Scientist: The surface this nanobody covers is a helical stretch and a neighboring loop on a DUF6876 domain-containing protein from Dyadobacter psychrotolerans.

The target sequence is: MRTEKLTKADLAEFTGTEQWYRHPIVKSTLYTDGIKYVAETAGAYWLIDEIAFQQTHPLVKNEEFQVWTLNVDLEQSKAVLTCDDGNDRIIYTKQISYTDFPLEEIKIYVTDNVILLPSEY

The starting nanobody is: QVQLVESGGGLVQAGGSLRLSCVVSGSISGPYAIGWYRQAPGKQRELVAAINENGLAFYVDSVKGRFTISKDNAKKTVYLQMNSLKPEDTADYFCNLETYDDDGLNVWGQGTQVTVSS

Co-folded model of the target and the binder:
Amino acid sequence: MRTEKLTKADLAEFTGTEQWYRHPIVKSTLYTDGIKYVAETAGAYWLIDEIAFQQTHPLVKNEEFQVWTLNVDLEQSKAVLTCDDGNDRIIYTKQISYTDFPLEEIKIYVTDNVILLPSEY
Amino acid sequence: QVQLVESGGGLVQAGGSLRLSCVVSGSISGPYAIGWYRQAPGKQRELVAAINENGLAFYVDSVKGRFTISKDNAKKTVYLQMNSLKPEDTADYFCNLETYDDDGLNVWGQGTQVTVSS
Repeated sequence: MRTEKLTKADLAEFTGTEQWYRHPIVKSTLYTDGIKYVAETAGAYWLIDEIAFQQTHPLVKNEEFQVWTLNVDLEQSKAVLTCDDGNDRIIYTKQISYTDFPLEEIKIYVTDNVILLPSEY
Repeated sequence: QVQLVESGGGLVQAGGSLRLSCVVSGSISGPYAIGWYRQAPGKQRELVAAINENGLAFYVDSVKGRFTISKDNAKKTVYLQMNSLKPEDTADYFCNLETYDDDGLNVWGQGTQVTVSS
């Protein structure tokens, strides 16, 4: 098991973003300083890719405000990624067969084509 | 210095198959994604499929179910298996590698032509 330490306290320090970063494949999608920190610290650019790739599908793209949740079984190194419309209506679910993501849960928002942390909203 | 070299294009009848290869040379530090793009005459270059460093694949709707992107890390090669080819798949196909870093790489190959005859 990796021992690198992304913490929830680290996430809370991101209260806005100074730069926007363009996704290398889905170029209409941007992400924030906080999201870049998560991706680099937890080795989680794959999570950013999962979210960005779904922005090309109408059911997800047409939701003005999206709540993405990664729920991680730290014991088995498995996860479930979901997207809901901010009102608990699930519009996307994916089983992740392996991840070493270090938190049991992370929530990520998408609005205005920007992937961001809740603390940056 | 990172270079991408595509191969495997050619002339094929509708319904046929081709396998494109993109060989990556050089060293890449940090995370990246590789995409296959295509450009038909008079049209803009468009994404076809992409794969990230972890093997997560993405396909545009027009090729989903017919094309498969994959990679072989030992050979530093990304493949695009194209089945059930249609005349509208006729285009130059390009491989692209882009890193997530601001001052990182954005590299294109020279392309390989695919022509699908009816």

Numbering runs sequentially along each chain, with no antibody scheme. How do the two meet?

Colleague: All structures and outcomes here are computed, and none has been checked by experiment. The nanobody's Ala33, Leu47 and Ala50 gather around Ile25 in the target loop, and its Glu98 forms a salt bridge with target Lys27. From CDR2, Asn52, Leu56 and Phe58 lie along the target's helical face, between Asp49 and Thr56. Tyr100 in CDR3 reaches both regions.

Scientist: Each variant modifies the incumbent, the best design so far. What happens with Asn52 to Arg and Tyr100 to His?

Colleague: Predicted binding is weaker. Arg52 replaces a hydrogen bond to target Asp49 with a salt bridge. His100 still touches the target's Pro24 and Tyr45, but hydrogen-bonds to Tyr31 instead of Asp49. The nanobody's Leu56 also loses its helix contacts, so the new charge pair may come at the expense of fit.

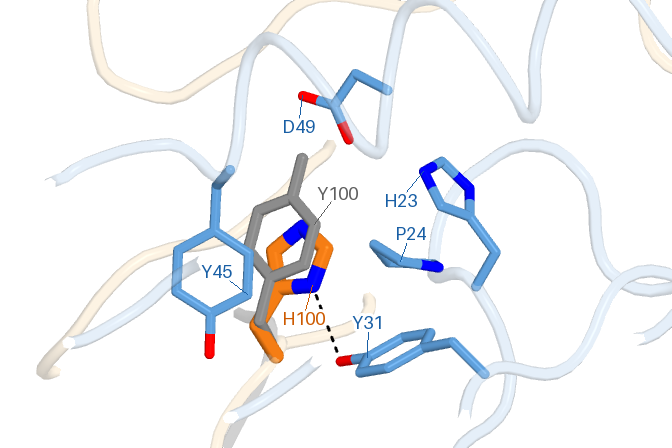
Tyr100 to His near target Pro24, Tyr31, Tyr45 and Asp49, with the old side chain gray, the new one orange and target residues blue. Here and below, any dashes link polar atoms that lie close in one sampled model; only those that persist from model to model count as bonds in the text.

Scientist: And Phe58 to Pro with Tyr100 to Ser?

Colleague: Predicted affinity decreases sharply, and the nanobody has no reliable placement. Two rings go at once: Phe58 rested against target Phe53 and Thr56, while Tyr100 spanned Pro24, Tyr45 and Asp49. Serine has a hydroxyl but little of tyrosine's reach.

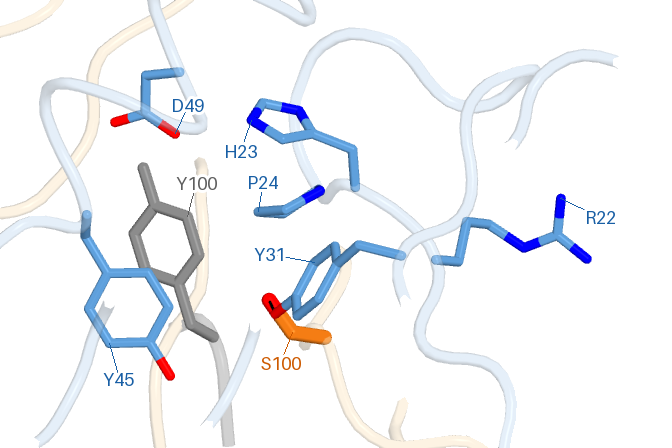
Tyr100 to Ser beside target Pro24, Tyr45 and Asp49.

Scientist: What about Ile34 to Leu and Phe58 to Tyr?

Colleague: Predicted binding is essentially unchanged. Position 34 in CDR1 has no lasting target contact either way. Tyr58 keeps the ring against target Phe53 and Thr56 and also reaches Ile25, without evident benefit.

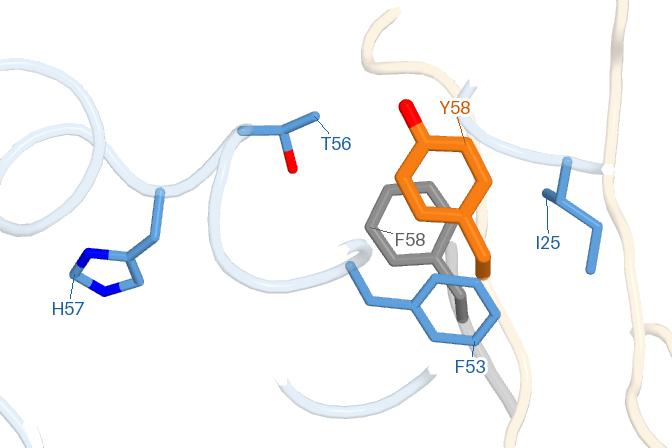
Phe58 to Tyr with target Ile25, Phe53 and Thr56.

Scientist: Suppose Gly35 goes to Tyr and Phe58 to Trp?

Colleague: That gives much weaker predicted binding, with no dependable pose. Gly35 in CDR1 only grazed target Ile25, and Phe58 already met the helix. Larger rings could crowd either site.

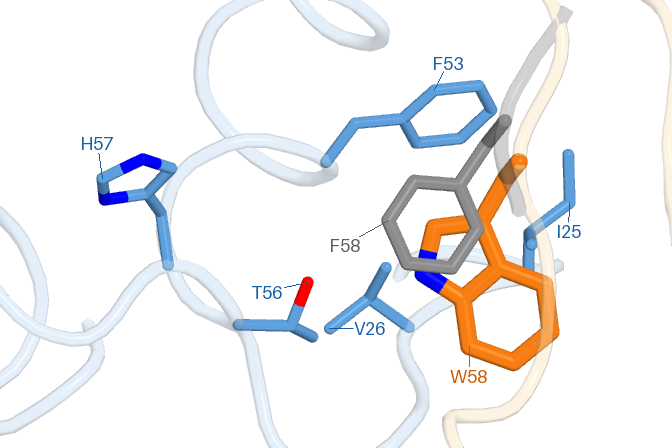
Phe58 to Trp near target Ile25, Phe53 and Thr56.

Scientist: How does Ala50 to Trp fare with Tyr100 to Leu?

Colleague: Predicted affinity falls steeply, and the arrangement of the complex becomes uncertain. Ala50 in CDR2 sat directly against target Ile25, where tryptophan may not fit. Leucine also cannot supply Tyr100's hydrogen bond to target Asp49.

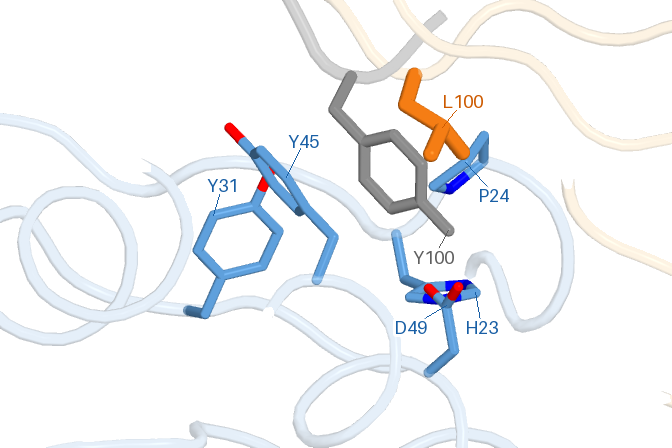
Tyr100 to Leu among target Pro24, Tyr45 and Asp49.

Scientist: What of Phe58 to Gln and Asp101 to Tyr?

Colleague: Binding is predicted to be far weaker. Gln58 still touches target Phe53 and gains a hydrogen bond to Thr56. Tyr101 removes a negative charge near target Glu40 but finds no stable contact. Both sound reasonable, so the contacts leave this loss unexplained.

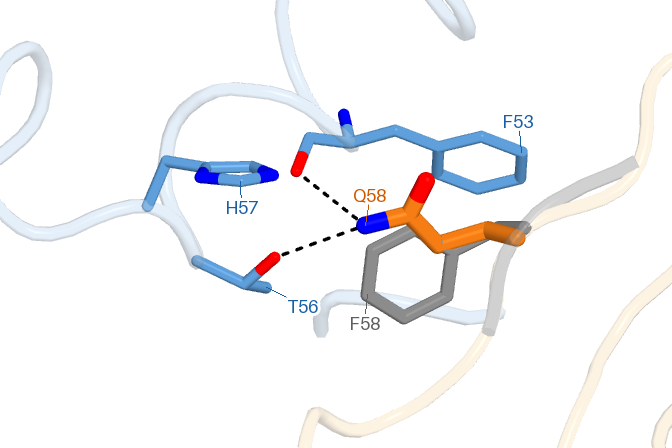
Phe58 to Gln beside target Phe53 and Thr56.

Scientist: Take Leu56 to Pro with Tyr100 to Ile.

Colleague: The decrease in predicted affinity is large, and no trustworthy pose emerges. Leu56 lay across target Asp49, Glu50 and Phe53. Proline is shorter and constrains the backbone, while Ile100 lacks tyrosine's ring and hydroxyl, so both loops may lose their hold.

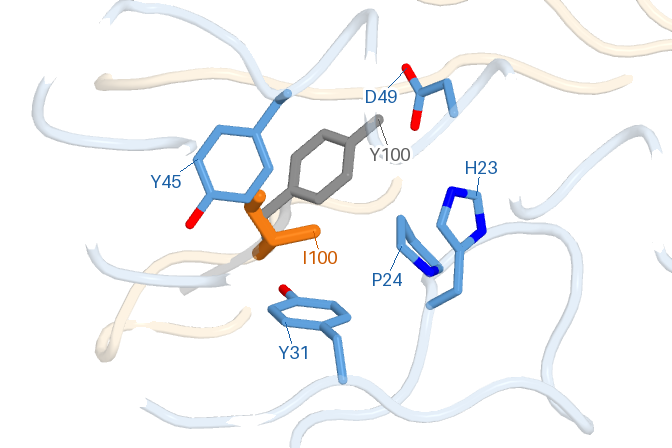
Tyr100 to Ile, laid onto the earlier design's pose, near target Pro24, Tyr45 and Asp49.

Scientist: And Ala33 to Leu with Ala57 to Thr?

Colleague: Predicted binding is stronger, making this the incumbent. In CDR1, Ala33 reached only target Ile25, whereas Leu33 covers Pro24 too. Position 57 just brushes target Phe53 before and after. Fuller coverage of the nonpolar loop is the likelier explanation, although both substitutions carry forward.

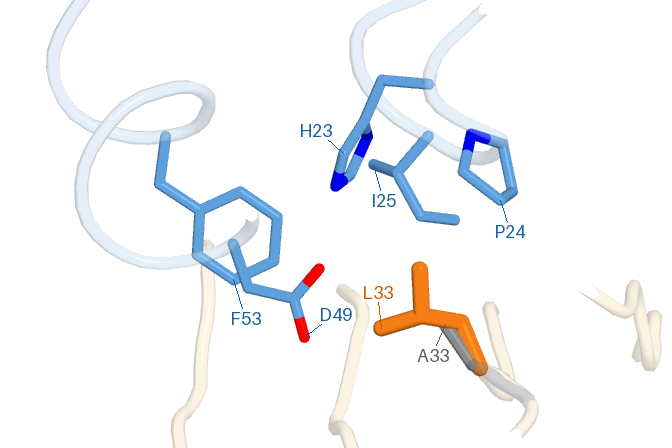
Ala33 to Leu against target Pro24 and Ile25.

Scientist: What comes of Ala50 to Leu and Asn52 to Tyr?

Colleague: A large decrease in predicted affinity. The nanobody shifts, and position 50 trades target Ile25 for Phe53. Tyr52 meets target Trp46, Asp49 and Glu50, with its hydrogen bond going to Glu50 instead of Asp49. The nanobody's Leu33 loses Pro24 and its Leu47 loses Ile25, suggesting that the added bulk dislodges it from the loop.

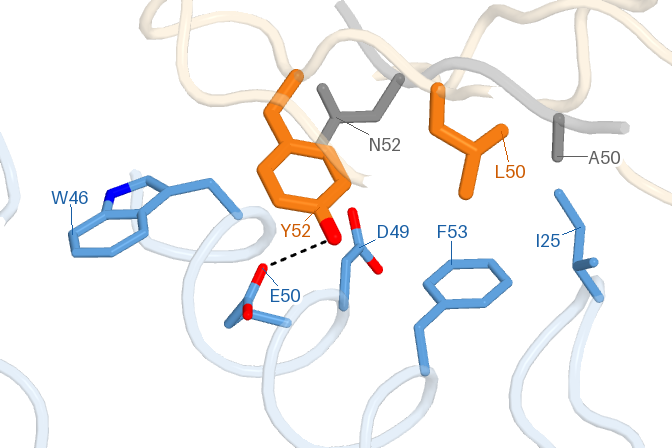
Asn52 to Tyr and Ala50 to Leu with target Ile25, Trp46, Asp49, Glu50 and Phe53.

Scientist: How about Phe58 to Pro with Glu98 to Tyr?

Colleague: Predicted affinity holds about level. Pro58 keeps target Phe53 but gives up Ile25 and Thr56, and Tyr98 keeps Pro24 without the Lys27 salt bridge. New contacts may compensate: the nanobody's Asn54 meets target Trp46, and its Tyr100 hydrogen-bonds to His23. Since Pro58 is tolerated here, its earlier pairing may have suffered mainly from Ser100.

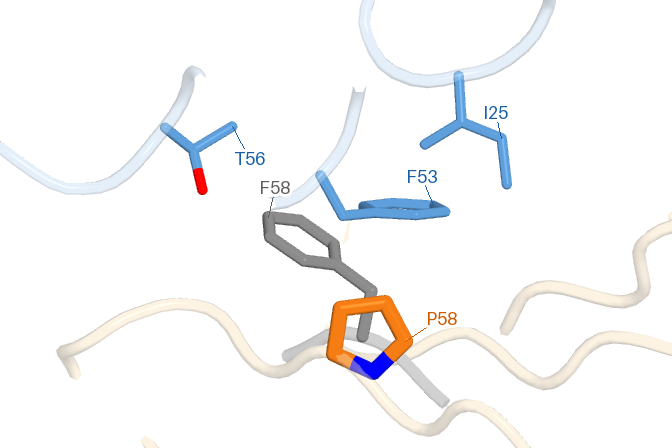
Phe58 to Pro near target Ile25, Phe53 and Thr56.

Scientist: And Asn52 to Thr together with Tyr100 to Thr?

Colleague: Predicted binding is much weaker, with the docking left unresolved. Both original side chains hydrogen-bonded to target Asp49. Threonine can donate such a bond, but may be too short here.

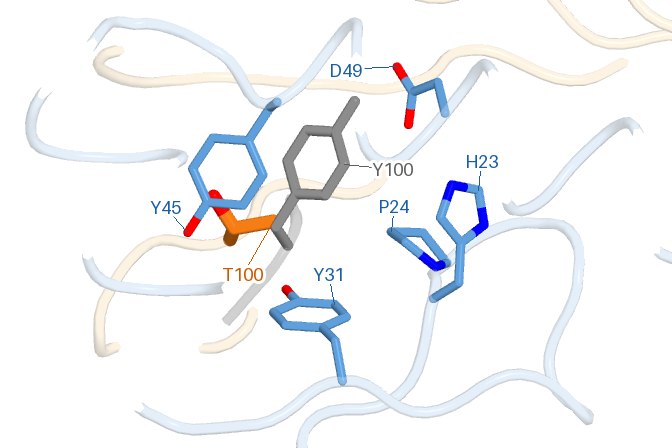
Tyr100 to Thr, placed on the earlier design's pose, beside target Pro24, Tyr45 and Asp49.

Scientist: What if Leu33 returns to Ala, with Phe58 to Tyr?

Colleague: Predicted affinity decreases. Ala33 loses target Pro24, while Tyr58 retains Phe53 and Thr56 but drops Ile25. Tyr58 made little difference earlier, which points toward the smaller residue at 33.

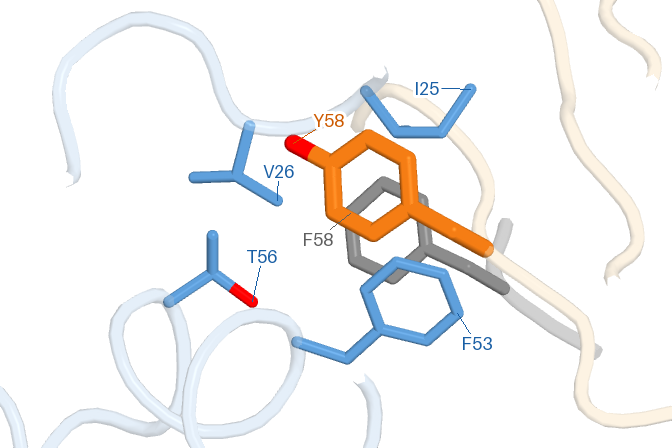
Phe58 to Tyr alongside target Ile25, Phe53 and Thr56.

Scientist: Consider Tyr100 to Glu and Asp102 to Gly.

Colleague: There is no appreciable change in predicted binding. Glu100 stays against target Tyr45, with a backbone hydrogen bond to it, but loses Pro24 and brings a like charge near Asp49. Gly102 skims target Lys36, where aspartate had no consistent partner. Removing that aspartate might offset the new charge, but the contacts don't settle it. Evidently a ring at 100 is not always required.

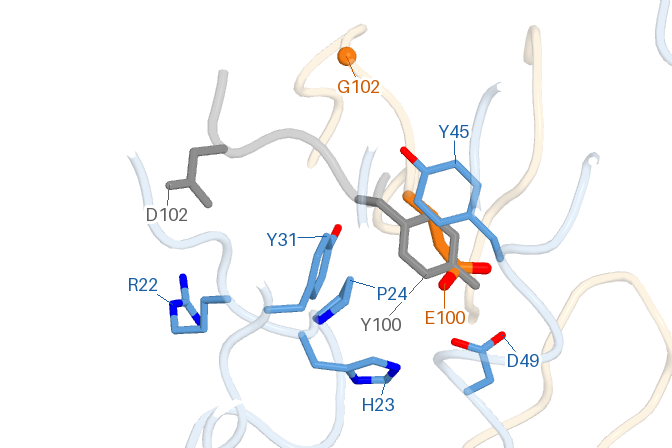
Tyr100 to Glu and Asp102 to Gly with target Pro24, Tyr45 and Asp49.

Scientist: What about Pro31 to Asp and Leu56 to Glu?

Colleague: Predicted affinity drops greatly, and no binding mode is well supported. Pro31 in CDR1 leaned on target Tyr45, and Leu56 lay beside the acidic Asp49 and Glu50. Both nonpolar residues become acids, and repulsion at 56 is a plausible contributor.

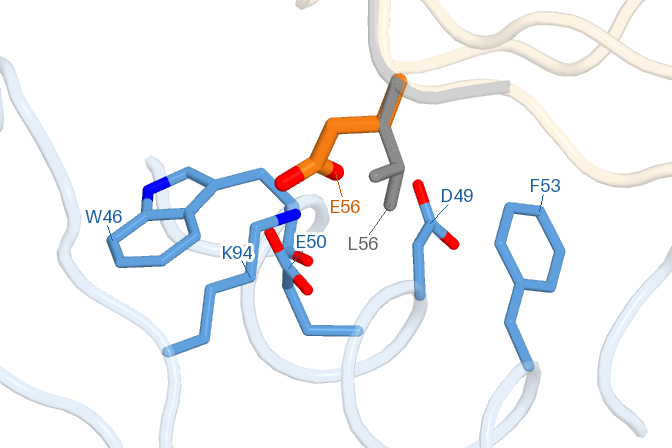
Leu56 to Glu, overlaid on the earlier design's pose, near target Asp49, Glu50 and Phe53.

Scientist: And Leu33 to Val with Ala50 to Ser?

Colleague: This variant has weaker predicted binding. The partners stay the same: target Pro24 and Ile25 for position 33, and Ile25 for 50. Valine may fill the space less fully, or serine's hydroxyl may suit the nonpolar surface poorly.

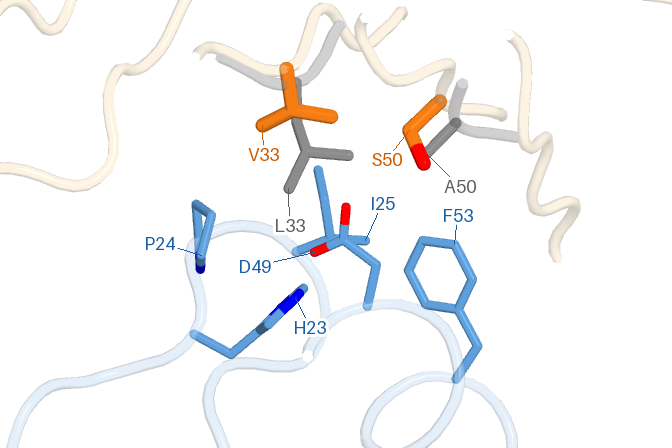
Leu33 to Val and Ala50 to Ser beside target Pro24 and Ile25.

Scientist: How do Thr99 to Phe and Tyr100 to Ile do?

Colleague: Predicted binding is far weaker. Thr99 was at the fringe of target Pro24, and Phe99 finds no regular partner. Ile100 retains only target Tyr45, losing Pro24 and the Asp49 hydrogen bond, so nonpolar bulk alone seems a poor replacement for tyrosine.

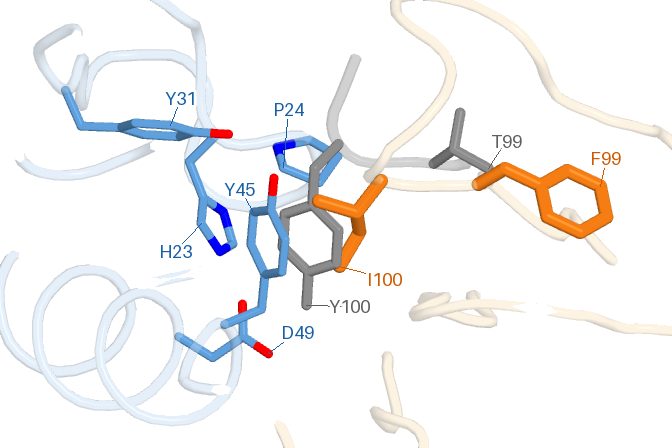
Tyr100 to Ile and Thr99 to Phe near target Pro24, Tyr45 and Asp49.

Scientist: What happens with Thr99 to Gln and Asp102 to Pro?

Colleague: Predicted affinity increases, and both substitutions enter the incumbent. Gln99, like threonine, hardly reaches target Pro24. Pro102 rests against target Tyr21, which Asp102 touched at the start but no longer held in the preceding incumbent. Proline suits an aromatic face and may also stiffen CDR3, though its share of the gain is not isolated.

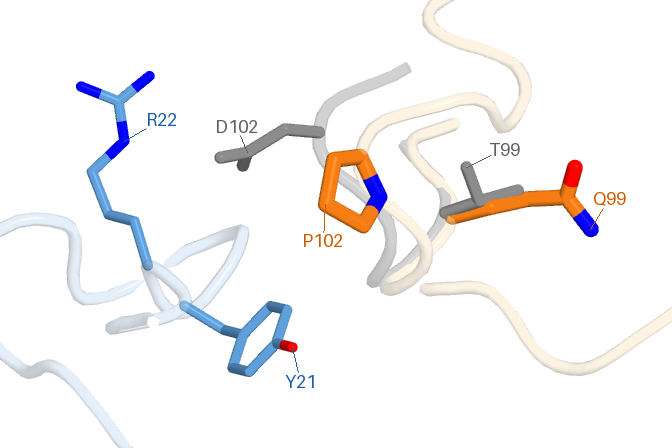
Asp102 to Pro and Thr99 to Gln with target Tyr21 and Arg22.

Scientist: And Leu33 to Ile with Phe58 to Leu?

Colleague: Stronger predicted binding makes this the new incumbent. Ile33 keeps target Pro24 and Ile25 and exchanges a contact with Asp49 for Phe53, a better chemical match. Leu58 holds target Phe53 and Thr56 while releasing Ile25, and the nanobody's Asn52 settles against Asp49. The pair may fit the junction of loop and helix more snugly.

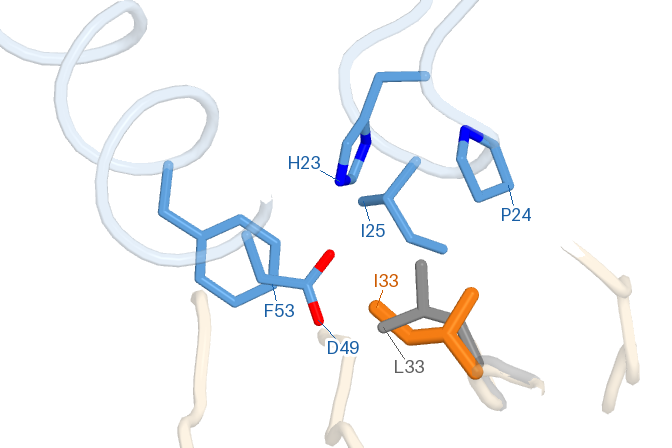
Leu33 to Ile among target Pro24, Ile25, Asp49 and Phe53.

Scientist: What about Glu98 to Asn and Tyr100 to Phe?

Colleague: Affinity is predicted to decrease. Asn98 exchanges the salt bridge with target Lys27 for a hydrogen bond to Pro24's backbone. Phe100 keeps target Pro24 and Tyr45 and adds His23, Tyr31 and Ile48, but loses the bond to Asp49. The nanobody's Ile33 also leaves Phe53. Broader contact apparently fails to repay these losses, though earlier variants gave up the salt bridge or the Asp49 bond without net cost.

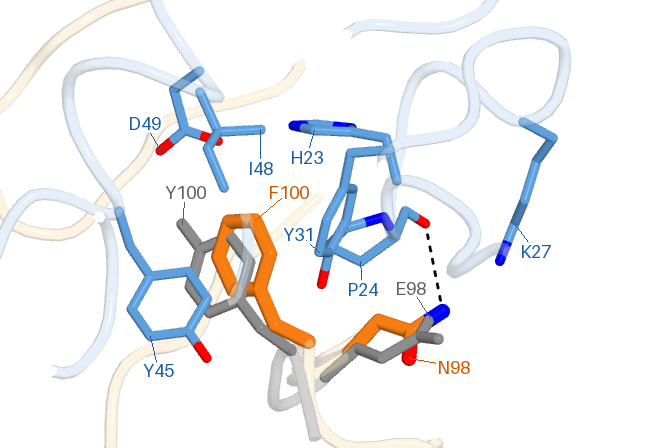
Tyr100 to Phe and Glu98 to Asn with target His23, Pro24, Lys27, Tyr31, Tyr45, Ile48 and Asp49.

Scientist: Which design comes out best overall?

Colleague: The incumbent carrying Ala33 to Ile, Ala57 to Thr, Phe58 to Leu, Thr99 to Gln and Asp102 to Pro. Its predicted binding is much stronger than the starting nanobody's, and its interface is modelled with confidence.

Its sequence is: QVQLVESGGGLVQAGGSLRLSCVVSGSISGPYIIGWYRQAPGKQRELVAAINENGLTLYVDSVKGRFTISKDNAKKTVYLQMNSLKPEDTADYFCNLEQYDPDGLNVWGQGTQVTVSS

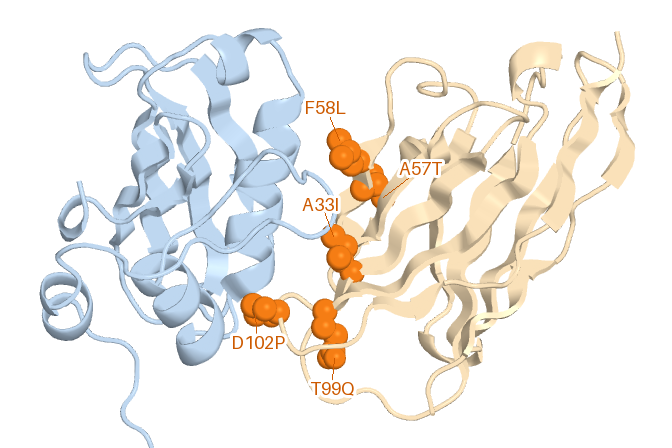
The whole final complex, with the target pale blue, the nanobody pale orange and side chains that differ from the start as orange spheres.

Scientist: So what does this target want from a binder?

Colleague: The predictions favor close nonpolar coverage of its Pro24, Ile25 and Phe53. On the nanobody, that means isoleucine or leucine at 33, a small Ala50 beside Leu47, and leucines at 56 and 58, although 58 tolerates some variety. Prolines at 31 and 102 meet the target's Tyr45 and Tyr21.

For polar contacts, they favor Asn52 and Tyr100 hydrogen-bonding to target Asp49, with Glu98 facing Lys27. Tyrosine is the safest choice at 100: only glutamate, paired with Gly102, keeps pace.

They argue against bulky residues at 35, 50 and 52, proline or an acid at 56, and short polar or aliphatic residues at 100. Because every variant pairs its substitutions, these preferences are inferences, and they describe combinations more securely than single residues.